Side-chain substitutions in a nanobody against an Anaerolineae ester cyclase

The site considered here, on an ester cyclase from Anaerolineae, posed the problem of recognizing a surface with little charge. It consisted of a helical stretch and neighbouring loops rich in methionine, phenylalanine, leucine and proline, with few polar side chains to fix a partner's orientation.

The target sequence, possibly one domain of the protein, was: MSTEQNKAVVRRFIEQVLNTKDVALVDELMAPDYVNHLMPGGREGFKQFVTMMPSAFPDLKWDLNIEHLIAEGDYVVVRATMHVTNAGKEASGSGLGEYRVVNGKIAEDWPISIGAELMQQVGVALPG

The starting nanobody (VHH) was: EVQLVESGGGLVQAGGSLRLSCVASGITEILLYMAWYRQPPGNERDWVATILGDVTDYADSVKGRFTVSRDNAKNTLYLQMNSLEPEDTATYYCWDYEFRIWGQGTLVTVSS

A model of the two together, with the target as the first chain:
């Protein structure tokens, strides 16, 4: 797969799964042996996270705006601005995330470093 | 240091029940976001159940048979396992999303 094809996979994941919270594309975009370095459980653990967070925090919304995608070999680094709102509180910041893409699917995910901090700022208890 | 310790595993016949406990120590706060995983012999850890606040979710393979709950006064996470099947044989681990730590595990063996 070319680096441009790898960037396209990551862009689609951010825009059509993370930002929409729609898990319908998880099996298409993520490898069967997918690993997320902030949580266990592979693809199923990721689906559970994305569906439970809005259930537990009904006012919670997040959105990632891609600034840059940089790719080398199988790896894609994303600089993005993340905006989070919950219960009338608002936070935003810019950070880096990293993905390894193999055979057109995300195999590894190092989530954007500021995500947990922004969630905490809007009253979502994921400190750390 | 925050630690998680599982207990309650053992040998049980198919159709039986067990209740697992996961006690959190080294913290005065309530851990709101926790999960149970299991590792069958020779396999990877599989998700079993998650609790976030009062919201729970379960893997399809255990839905209707397992119940996750929490006693905040004891800082303890529970997994009630009913109608056990030999396929439920595994080492069961609790996981905390805040500190990103595992317990040491408790073995459940379900004989046919």
């Amino acid at each position: 797969m070319s680096t441009e094809q790898n960037k396209a996979v990551v862009r689609r994941f951010i825009e059509q799964v993370l930002n929409t919270k729609d898990v319908a594309l998880v099996d298409e975009l993520m490898a069967p042996d997918y690993v997320n370095h902030l949580m266990p459980g592979g693809r199923e653990g990721f689906k559970q996270f994305v569906t439970m967070m809005p259930s537990a925090f009904p006012d919670l919304k997040w959105d990632l705006n891609i600034e840059h995608l940089i790719a080398e070999g199988d790896y894609v680094v994303v600089r993005a601005t993340m905006h989070v709102t919950n219960a009338g509180k608002e936070a935003s910041g810019s950070g880096l995330g990293e993905y390894r893409v193999v055979n057109g699917k995300i195999a590894e995910d190092w989530p954007i470093s500021i995500g947990a901090e922004l969630m905490q700022q809007v009253g979502v208890a994921l400190p750390g | 240091e925050v630690q998680l310790v599982e207990s309650g595993g053992g040998l049980v016949q198919a159709g039986g029940s067990l209740r697992l406990s996961c006690v959190a120590s080294g913290i005065t706060e309530i851990l709101l976001y926790m999960a149970w995983y299991r590792q069958p012999p020779g396999n990877e850890r599989d998700w079993v159940a998650t609790i976030l606040g009062d919201v729970t979710d379960y893997a399809d393979s255990v839905k209707g048979r397992f119940t996750v709950s929490r006693d905040n006064a004891k800082n303890t996470l529970y997994l009630q396992m009913n109608s056990l099947e030999p396929e439920d044989t595994a080492t069961y681990y609790c996981w905390d999303y805040e500190f990103r730590i595992w317990g040491q595990g408790t073995l459940v063996t379900v004989s046919s």

All structures and outcomes were computed, with each verdict drawn from a predicted interface and none from an experiment. Residues were numbered sequentially along each chain, without an antibody numbering scheme. A script chose the substitutions, all in the binder, and applied each set to the running best, initially the starting design.

1. T50L+V55Y+D57N altered three CDR2 residues that lay against target Met52. Thr50 also touched target Gln48, and Val55 reached target Ser55 and Ala56. Predicted binding under these substitutions was severely impaired. The variant could not be placed reliably, so its contacts were unknown; the larger leucine and tyrosine may have crowded the helix.

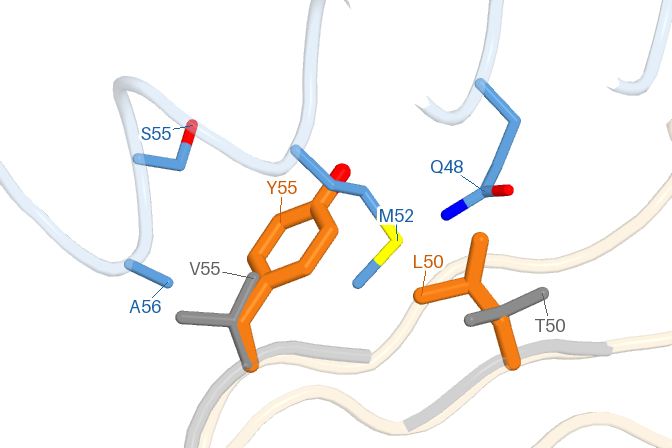
V55Y and T50L, overlaid on the earlier pose, with old side chains in gray, new ones in orange, and target Gln48, Met52, Ser55 and Ala56 in blue. Dashes in these pictures mark polar contacts in a single prediction; only those that persist from model to model count as bonds in the text.

2. L32I+D57N changed CDR1 Leu32, which grazed target Ala125, and Asp57, which rested on target Met52. The pair was predicted to leave the binder about as potent as the running best, and was not retained. Ile32 remained peripheral, while Asn57 kept the packing and added a hydrogen bond to target Gln48. Binder Thr50 lost its contact with that glutamine, perhaps offsetting the gain.

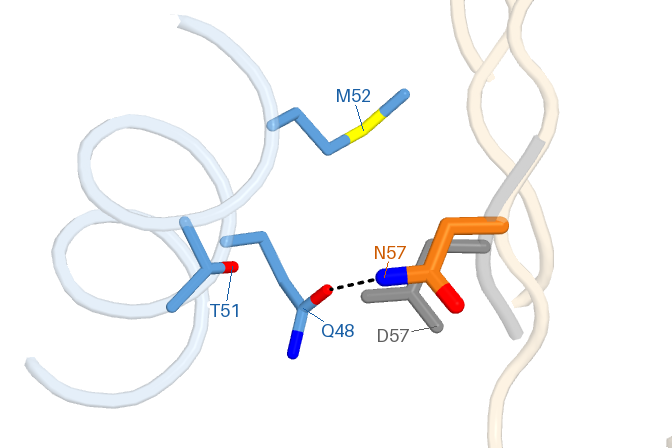
D57N beside target Gln48, Thr51 and Met52.

3. L32R+Y33W+L52W replaced the peripheral Leu32, its neighbour Tyr33, which contacted target Phe49 and Leu126, and CDR2 Leu52, which met target Met52, Met53 and Ala56. In terms of modelled binding, this was a long step backward. No dependable pose emerged. Two indole rings may have exceeded the available space, although the new charge could also have contributed.

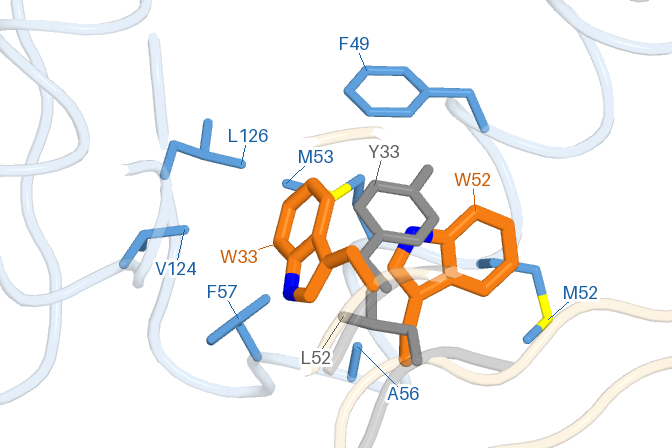
L52W and Y33W among target Phe49, Met52, Met53, Ala56 and Leu126.

4. L32W+R100F placed aromatic rings at Leu32, near target Ala125, and at CDR3 Arg100, which lay against target Leu38. The variant showed reduced binding in the prediction. Trp32 reached target Phe57 and Leu126 and hydrogen-bonded to the Val124 backbone, while Phe100 still met target Leu38. These contacts did not explain the decline.

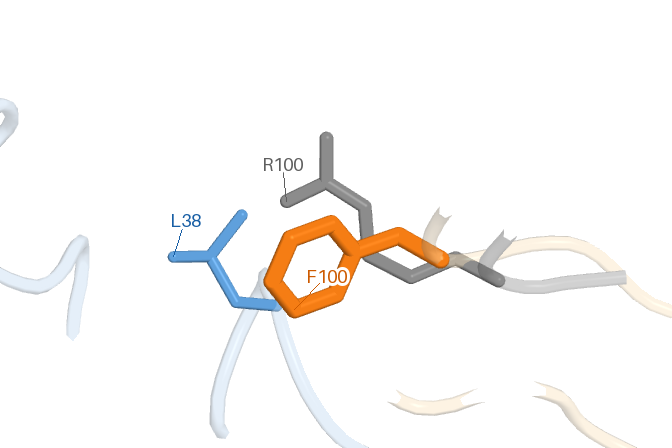
R100F next to target Leu38.

5. T50V+I51W+D57E changed Thr50, which touched target Gln48 and Met52, together with Ile51 and Asp57, which respectively brushed and packed against the same methionine. The variant's computed affinity appeared far lower than that of the running best. Its placement was uncertain. Position 51 usually points into a nanobody's core, so tryptophan may have distorted CDR2, but its effect was not isolated.

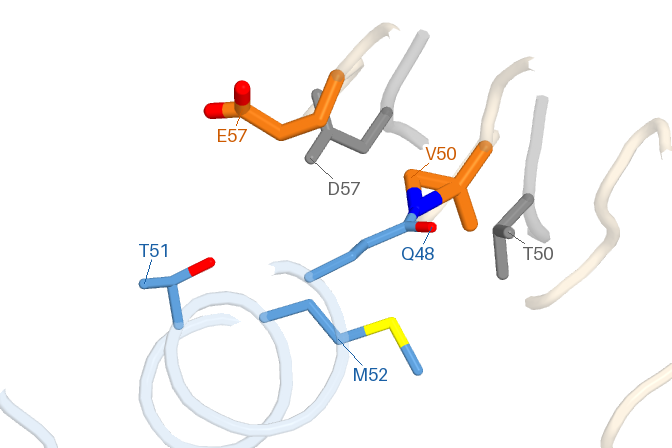
T50V and D57E with target Gln48, Thr51 and Met52.

6. L52Y+D57L replaced Leu52, seated on target Met52, Met53 and Ala56, and Asp57, beside target Met52. Binding under this pair was predicted to be impaired. Tyr52 instead met target Phe57 and Ala125, hydrogen-bonding to the latter's backbone. Leu57 touched target Thr51 and Met52, and binder Tyr33 gained target Pro127. The new contacts perhaps failed to compensate for position 52 leaving the helix.

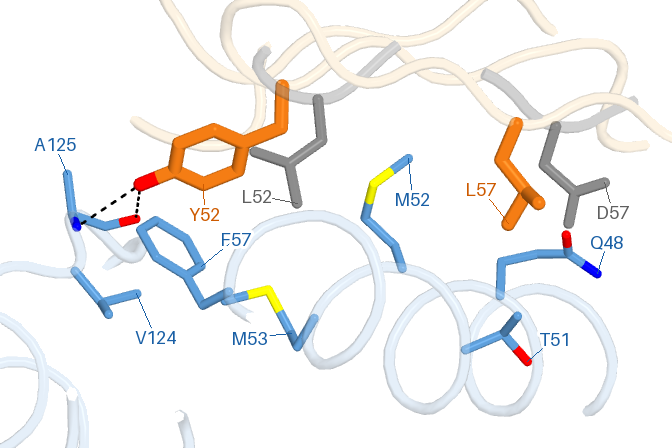
L52Y and D57L with target Thr51, Met52, Met53, Phe57 and Ala125.

7. D54N+T56I+Y97N involved Asp54, which had no persistent partner, Thr56, at the edge of target Met52, and CDR3 Tyr97, which touched target Met39 and hydrogen-bonded to target Gln48. The model suggested that the set rendered the binder less potent. Asn97 only skimmed target Leu38 and Met39, the CDR2 positions gained nothing, and binder Tyr33 lost target Leu126. Removing the tyrosine's interactions without compensation was a plausible cause in this background.

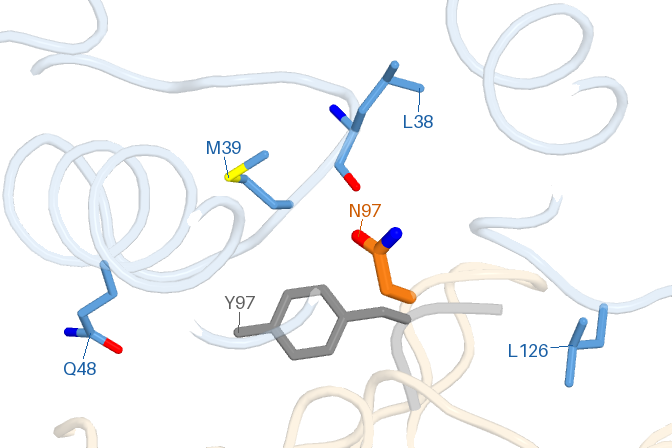
Y97N with target Leu38, Met39, Gln48 and Leu126.

8. L32I+T56I+E98D changed the marginal Leu32 and Thr56, near target Ala125 and Met52 respectively, and shortened CDR3 Glu98, which rested on target Pro127. In terms of predicted binding, this was a large improvement, and the candidate became the running best. Asp98 packed against target Ala125 and Leu126 and hydrogen-bonded to the Leu126 backbone, whereas both isoleucines made only glancing contact. Binder Tyr37 gained a hydrogen bond to the target Gly41 backbone and binder Phe99 reached target Gly128, although Tyr33 lost target Leu126 and Thr50 lost target Gln48. The shorter carboxylate probably fitted the target loop better, but no candidate tested it alone.

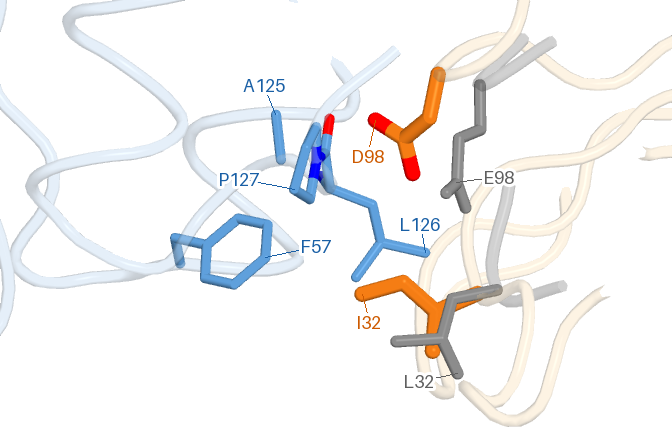
E98D and L32I with target Phe57, Ala125, Leu126 and Pro127.

9. D57L+D98W+F99I replaced Asp57 on target Met52, Asp98 on target Ala125 and Leu126, and Phe99 on target Gly128. The variant showed greatly reduced binding in the model. Leu57 touched target Gln48 and Met52, and Trp98 spread across target Val124 to Leu126 without the backbone hydrogen bond. Ile99 had no lasting contact, and binder Leu52 lost target Phe57. Added hydrophobic surface apparently could not replace a specific fit to the loop.

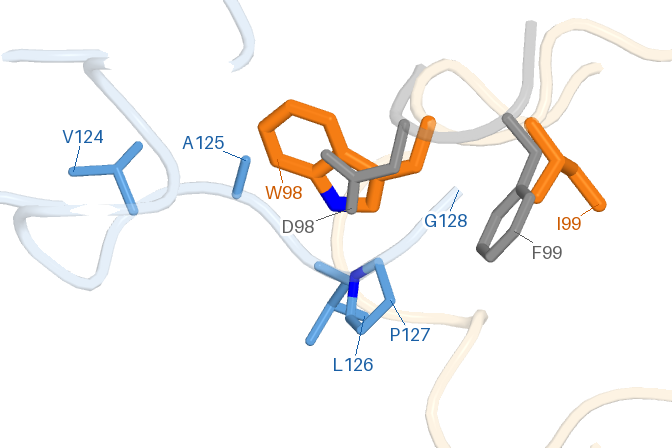
D98W and F99I along target Val124 to Gly128.

10. E29L+D98S removed two carboxylates near target Leu126, which CDR1 Glu29 touched and Asp98 held through its backbone. The variant's predicted affinity was much lower than that of the running best. Leu29 disengaged, and Ser98 shifted its packing and hydrogen bond to target Pro127. Binder Ile32 gained target Ala125, but Phe99 lost target Gly128. Either the altered register along the loop or the lost CDR1 contact could have been responsible.

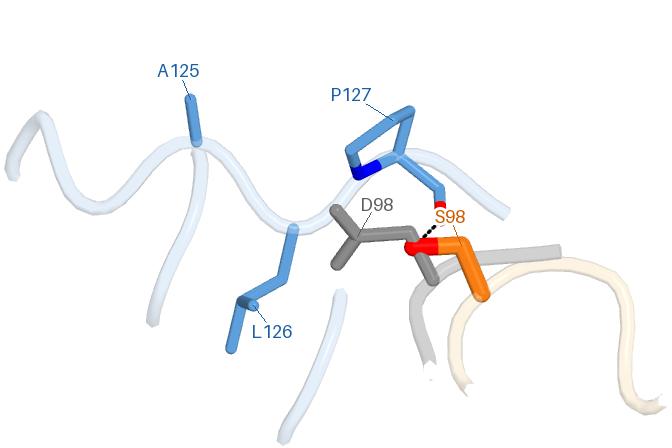
D98S beside target Ala125, Leu126 and Pro127.

11. L52V+G53R shortened Leu52, then touching target Met52, Met53, Ala56 and Phe57, and added a side chain at Gly53, which had no stable contact. Modelled binding under these substitutions was improved, and both were carried forward. Val52 retained target Met52 and Ala56, while Arg53 lay against target Ala56 and Phe57 and hydrogen-bonded to the Ala56 backbone. Binder Val55 lost target Met52. Arginine plausibly suited the end of the helix, where backbone carbonyls are often available, and valine may have made room for it.

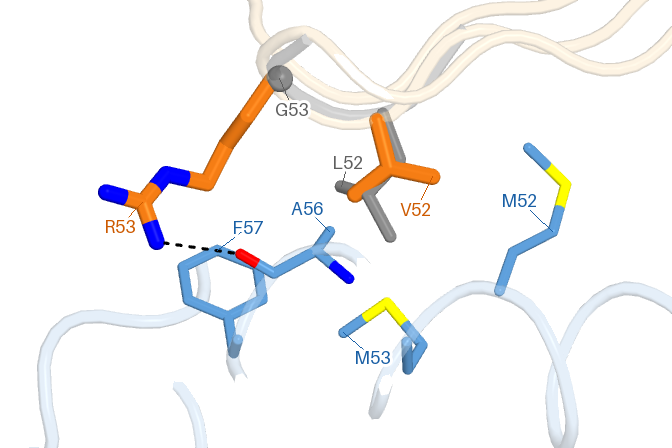
L52V and G53R with target Met52, Met53, Ala56 and Phe57.

12. D57N+Y97N revisited Asp57, on target Met52, and Tyr97, which by then contacted only target Met39. The pair was predicted to render the binder more potent, and it became the running best. Asn57 hydrogen-bonded to target Gln48 as binder Trp47 gave up its own bond to that residue. Asn97 made only faint contacts, but binder Ile32 now packed against target Phe57, Ala125 and Leu126. Removing the ring may have let CDR1 settle closer. Both substitutions had appeared in discarded candidates, suggesting that their value depended on the surrounding sequence.

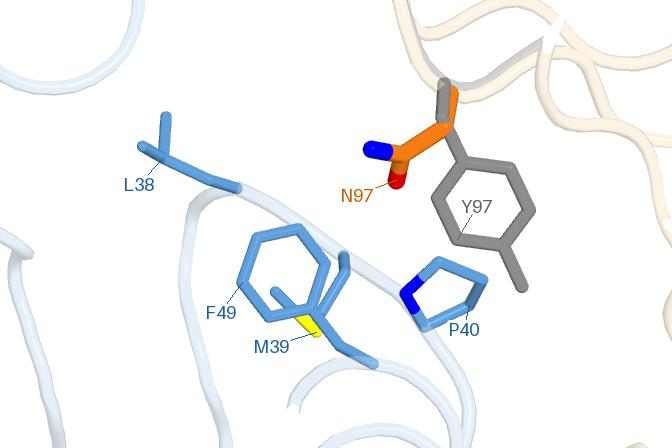
Y97N near target Leu38, Met39, Pro40 and Phe49.

13. Y33E+R100N replaced Tyr33, which lay against target Phe49 and Met53 and hydrogen-bonded to the Phe49 backbone, and Arg100, on target Leu38. In terms of computed binding, this was a major step backward. No reliable complex was obtained. Burying a carboxylate in an apolar patch would be costly, which offered a likely, though untested, explanation.

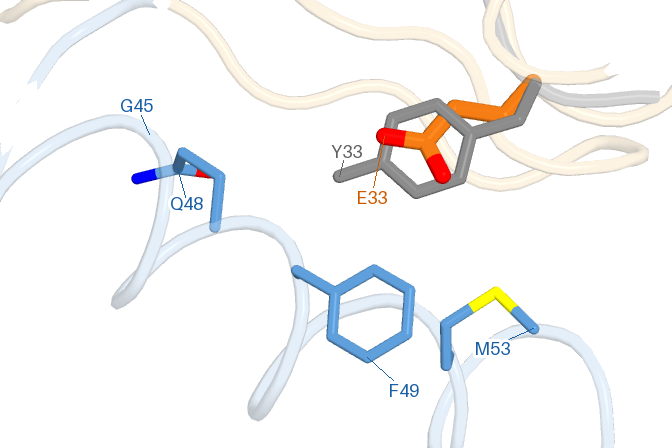
Y33E, overlaid on the earlier pose, with target Gly45, Gln48, Phe49 and Met53.

14. L31I+I32L+D98N made conservative changes around target Leu126, which Leu31 grazed and both Ile32 and Asp98 packed against. The variant showed reduced predicted binding. Ile31 stayed marginal, Leu32 lost the isoleucine's contacts, and Asn98 barely reached the loop, forming no hydrogen bond. Side-chain branching at 32 and the carboxylate at 98 may thus have mattered even at nearly constant size.

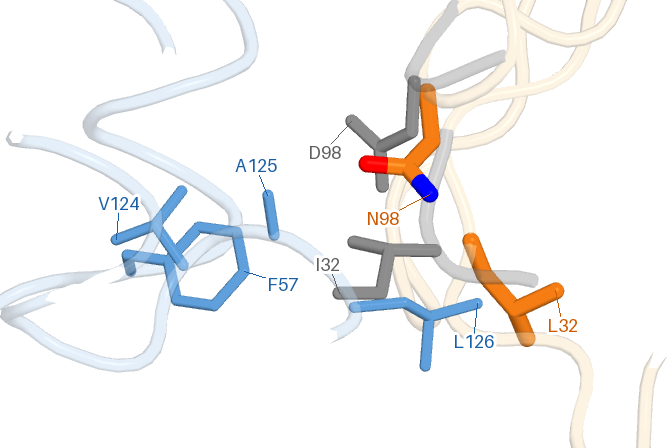
I32L and D98N with target Phe57, Val124, Ala125 and Leu126.

15. N97Y+R100Y replaced Asn97, loosely adjoining target Leu38, Met39 and Phe49, and Arg100, on target Leu38. The variant's modelled affinity appeared far below that of the running best. Tyr97 regained target Met39 and Tyr100 kept target Leu38, but binder Ile32 lost target Phe57, Ala125 and Leu126. This mirrored candidate 12, supporting the inference that a ring at 97 hindered CDR1 packing.

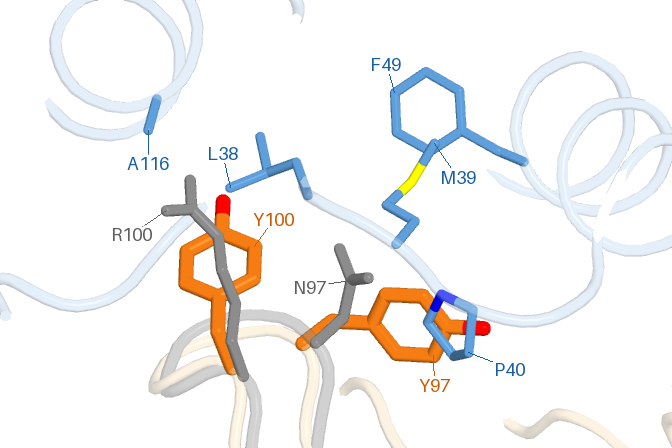
N97Y and R100Y with target Leu38, Met39, Pro40 and Phe49.

16. T50Q+I56V+R100I changed Thr50 and Ile56, in firm and slight contact respectively with target Met52, and Arg100, beside target Leu38. Expected binding under this set was greatly impaired. The model found no convincing arrangement. As in candidates 1 and 5, replacing Thr50 accompanied the loss of a defined pose, suggesting a preference for its small, hydroxyl-bearing side chain.

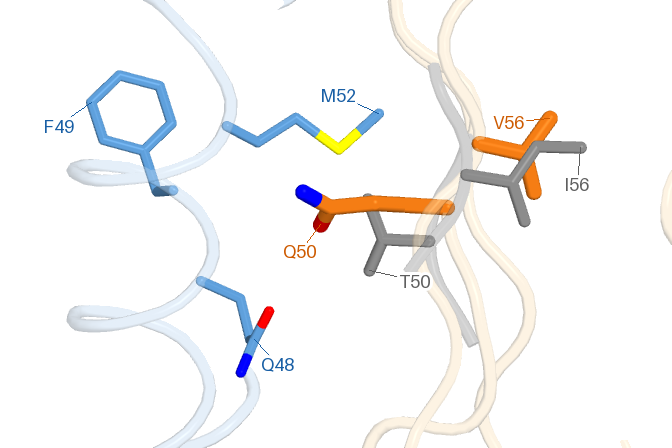
T50Q and I56V near target Gln48, Phe49 and Met52.

17. R53K+D98Q exchanged Arg53 and Asp98, which hydrogen-bonded to the target backbone at Ala56 and Leu126 respectively. The pair was predicted to make the binder less potent. Lys53 still packed against target Ala56 and Phe57, and Gln98 brushed the loop, but both bonds vanished, as did that between binder Tyr33 and target Phe49. Binder Ile32 and Phe99 also lost some loop contact. The replacements probably presented their polar groups with less suitable geometry.

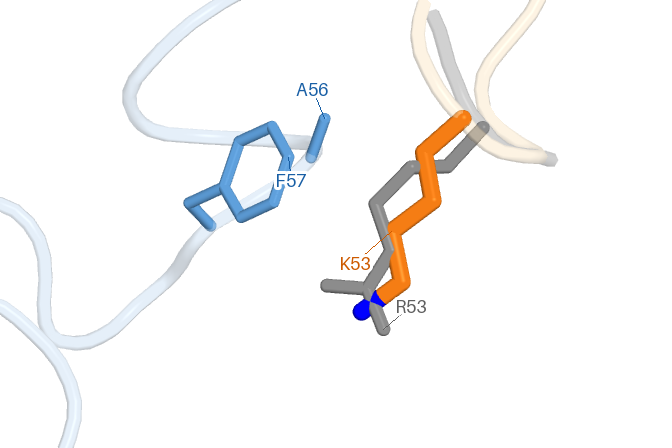
R53K beside target Ala56 and Phe57.

18. V52D+N97G replaced Val52, on target Met52 and Ala56, and Asn97, at the fringe of target Leu38, Met39 and Phe49. In terms of predicted binding, this was a large step backward. The binding mode was unresolved. Aspartate would have faced an apolar surface, and glycine may additionally have loosened CDR3.

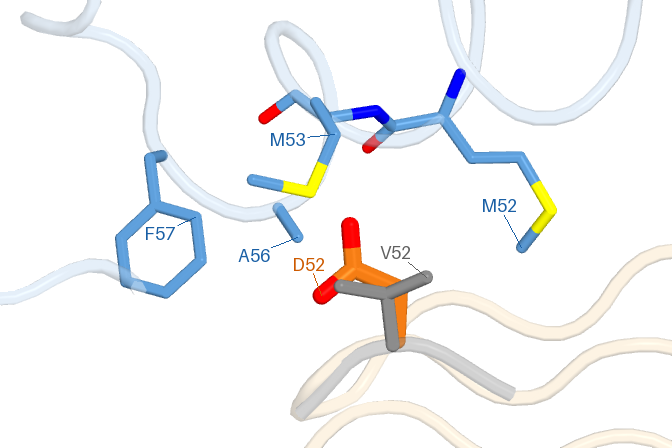
V52D, overlaid on the earlier pose, with target Met52, Met53, Ala56 and Phe57.

19. V52T+R100H changed Val52, against target Met52 and Ala56, and Arg100, against target Leu38. The variant showed sharply reduced binding in the computation. It could not be positioned with confidence. Threonine resembles valine in shape, so its hydroxyl may have been poorly tolerated, although the loss of Arg100 could equally have been responsible.

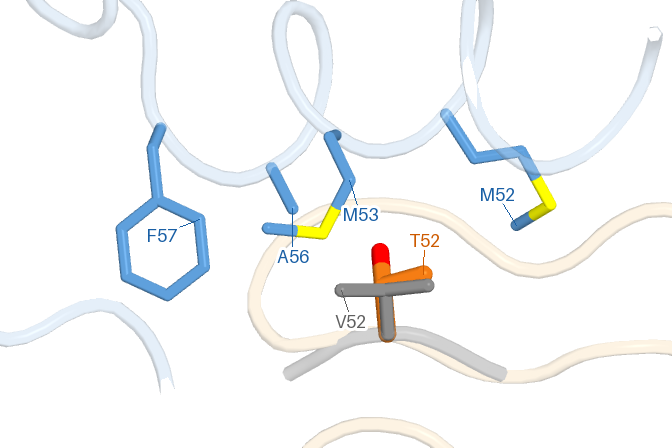
V52T, overlaid on the earlier pose, with target Met52, Met53, Ala56 and Phe57.

The best design overall was candidate 12, which carried L32I+L52V+G53R+T56I+D57N+Y97N+E98D. Its interface was modelled with confidence, and its predicted binding was far better than that of the starting nanobody.

Its sequence was: EVQLVESGGGLVQAGGSLRLSCVASGITEILIYMAWYRQPPGNERDWVATIVRDVINYADSVKGRFTVSRDNAKNTLYLQMNSLEPEDTATYYCWDNDFRIWGQGTLVTVSS

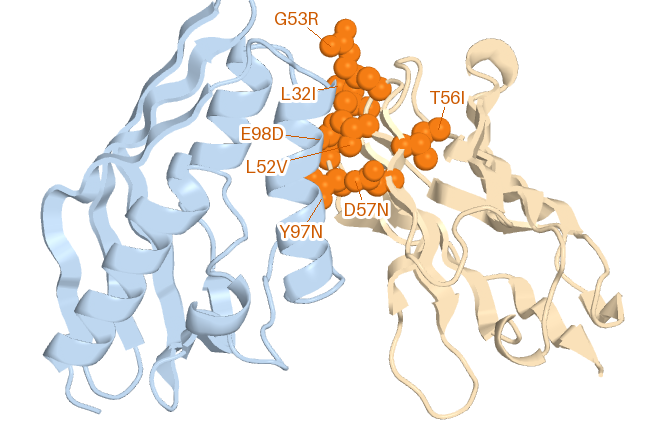
The whole final complex, with the target in pale blue, the binder in pale orange and the side chains that differ from the start as orange spheres.

Taken together, the predictions favored compact apolar packing supported by hydrogen bonds, mostly to the target backbone. Along the helix, they favored an aromatic Tyr33 on target Phe49 and Met53, and small side chains (Thr50, Val52 and Val55) around target Met52. Asn57 supplied an amide for target Gln48, and Arg53 a long donor for the target Ala56 backbone. At the target's terminal loop, they favored the branched Ile32 and the short carboxylate of Asp98, flanked by binder Glu29 and Phe99, with a modest side chain at 97 once the rest was in place. Framework Tyr37, Trp47 and Trp102, with CDR3 Trp95, covered target Pro40, Gly41, Glu44 and Gln48, but were never varied.

The predictions disfavored aromatic or polar residues at binder position 52, and every tested replacement of Tyr33, Thr50, Asp98 or Arg100, although the arginine's single contact, with target Leu38, did not explain its apparent importance. Because substitutions always came in groups, these preferences remained inferences. They pointed toward side chains that preserved their neighbours' packing and the backbone hydrogen bonds, and away from bulk that merely added contacts.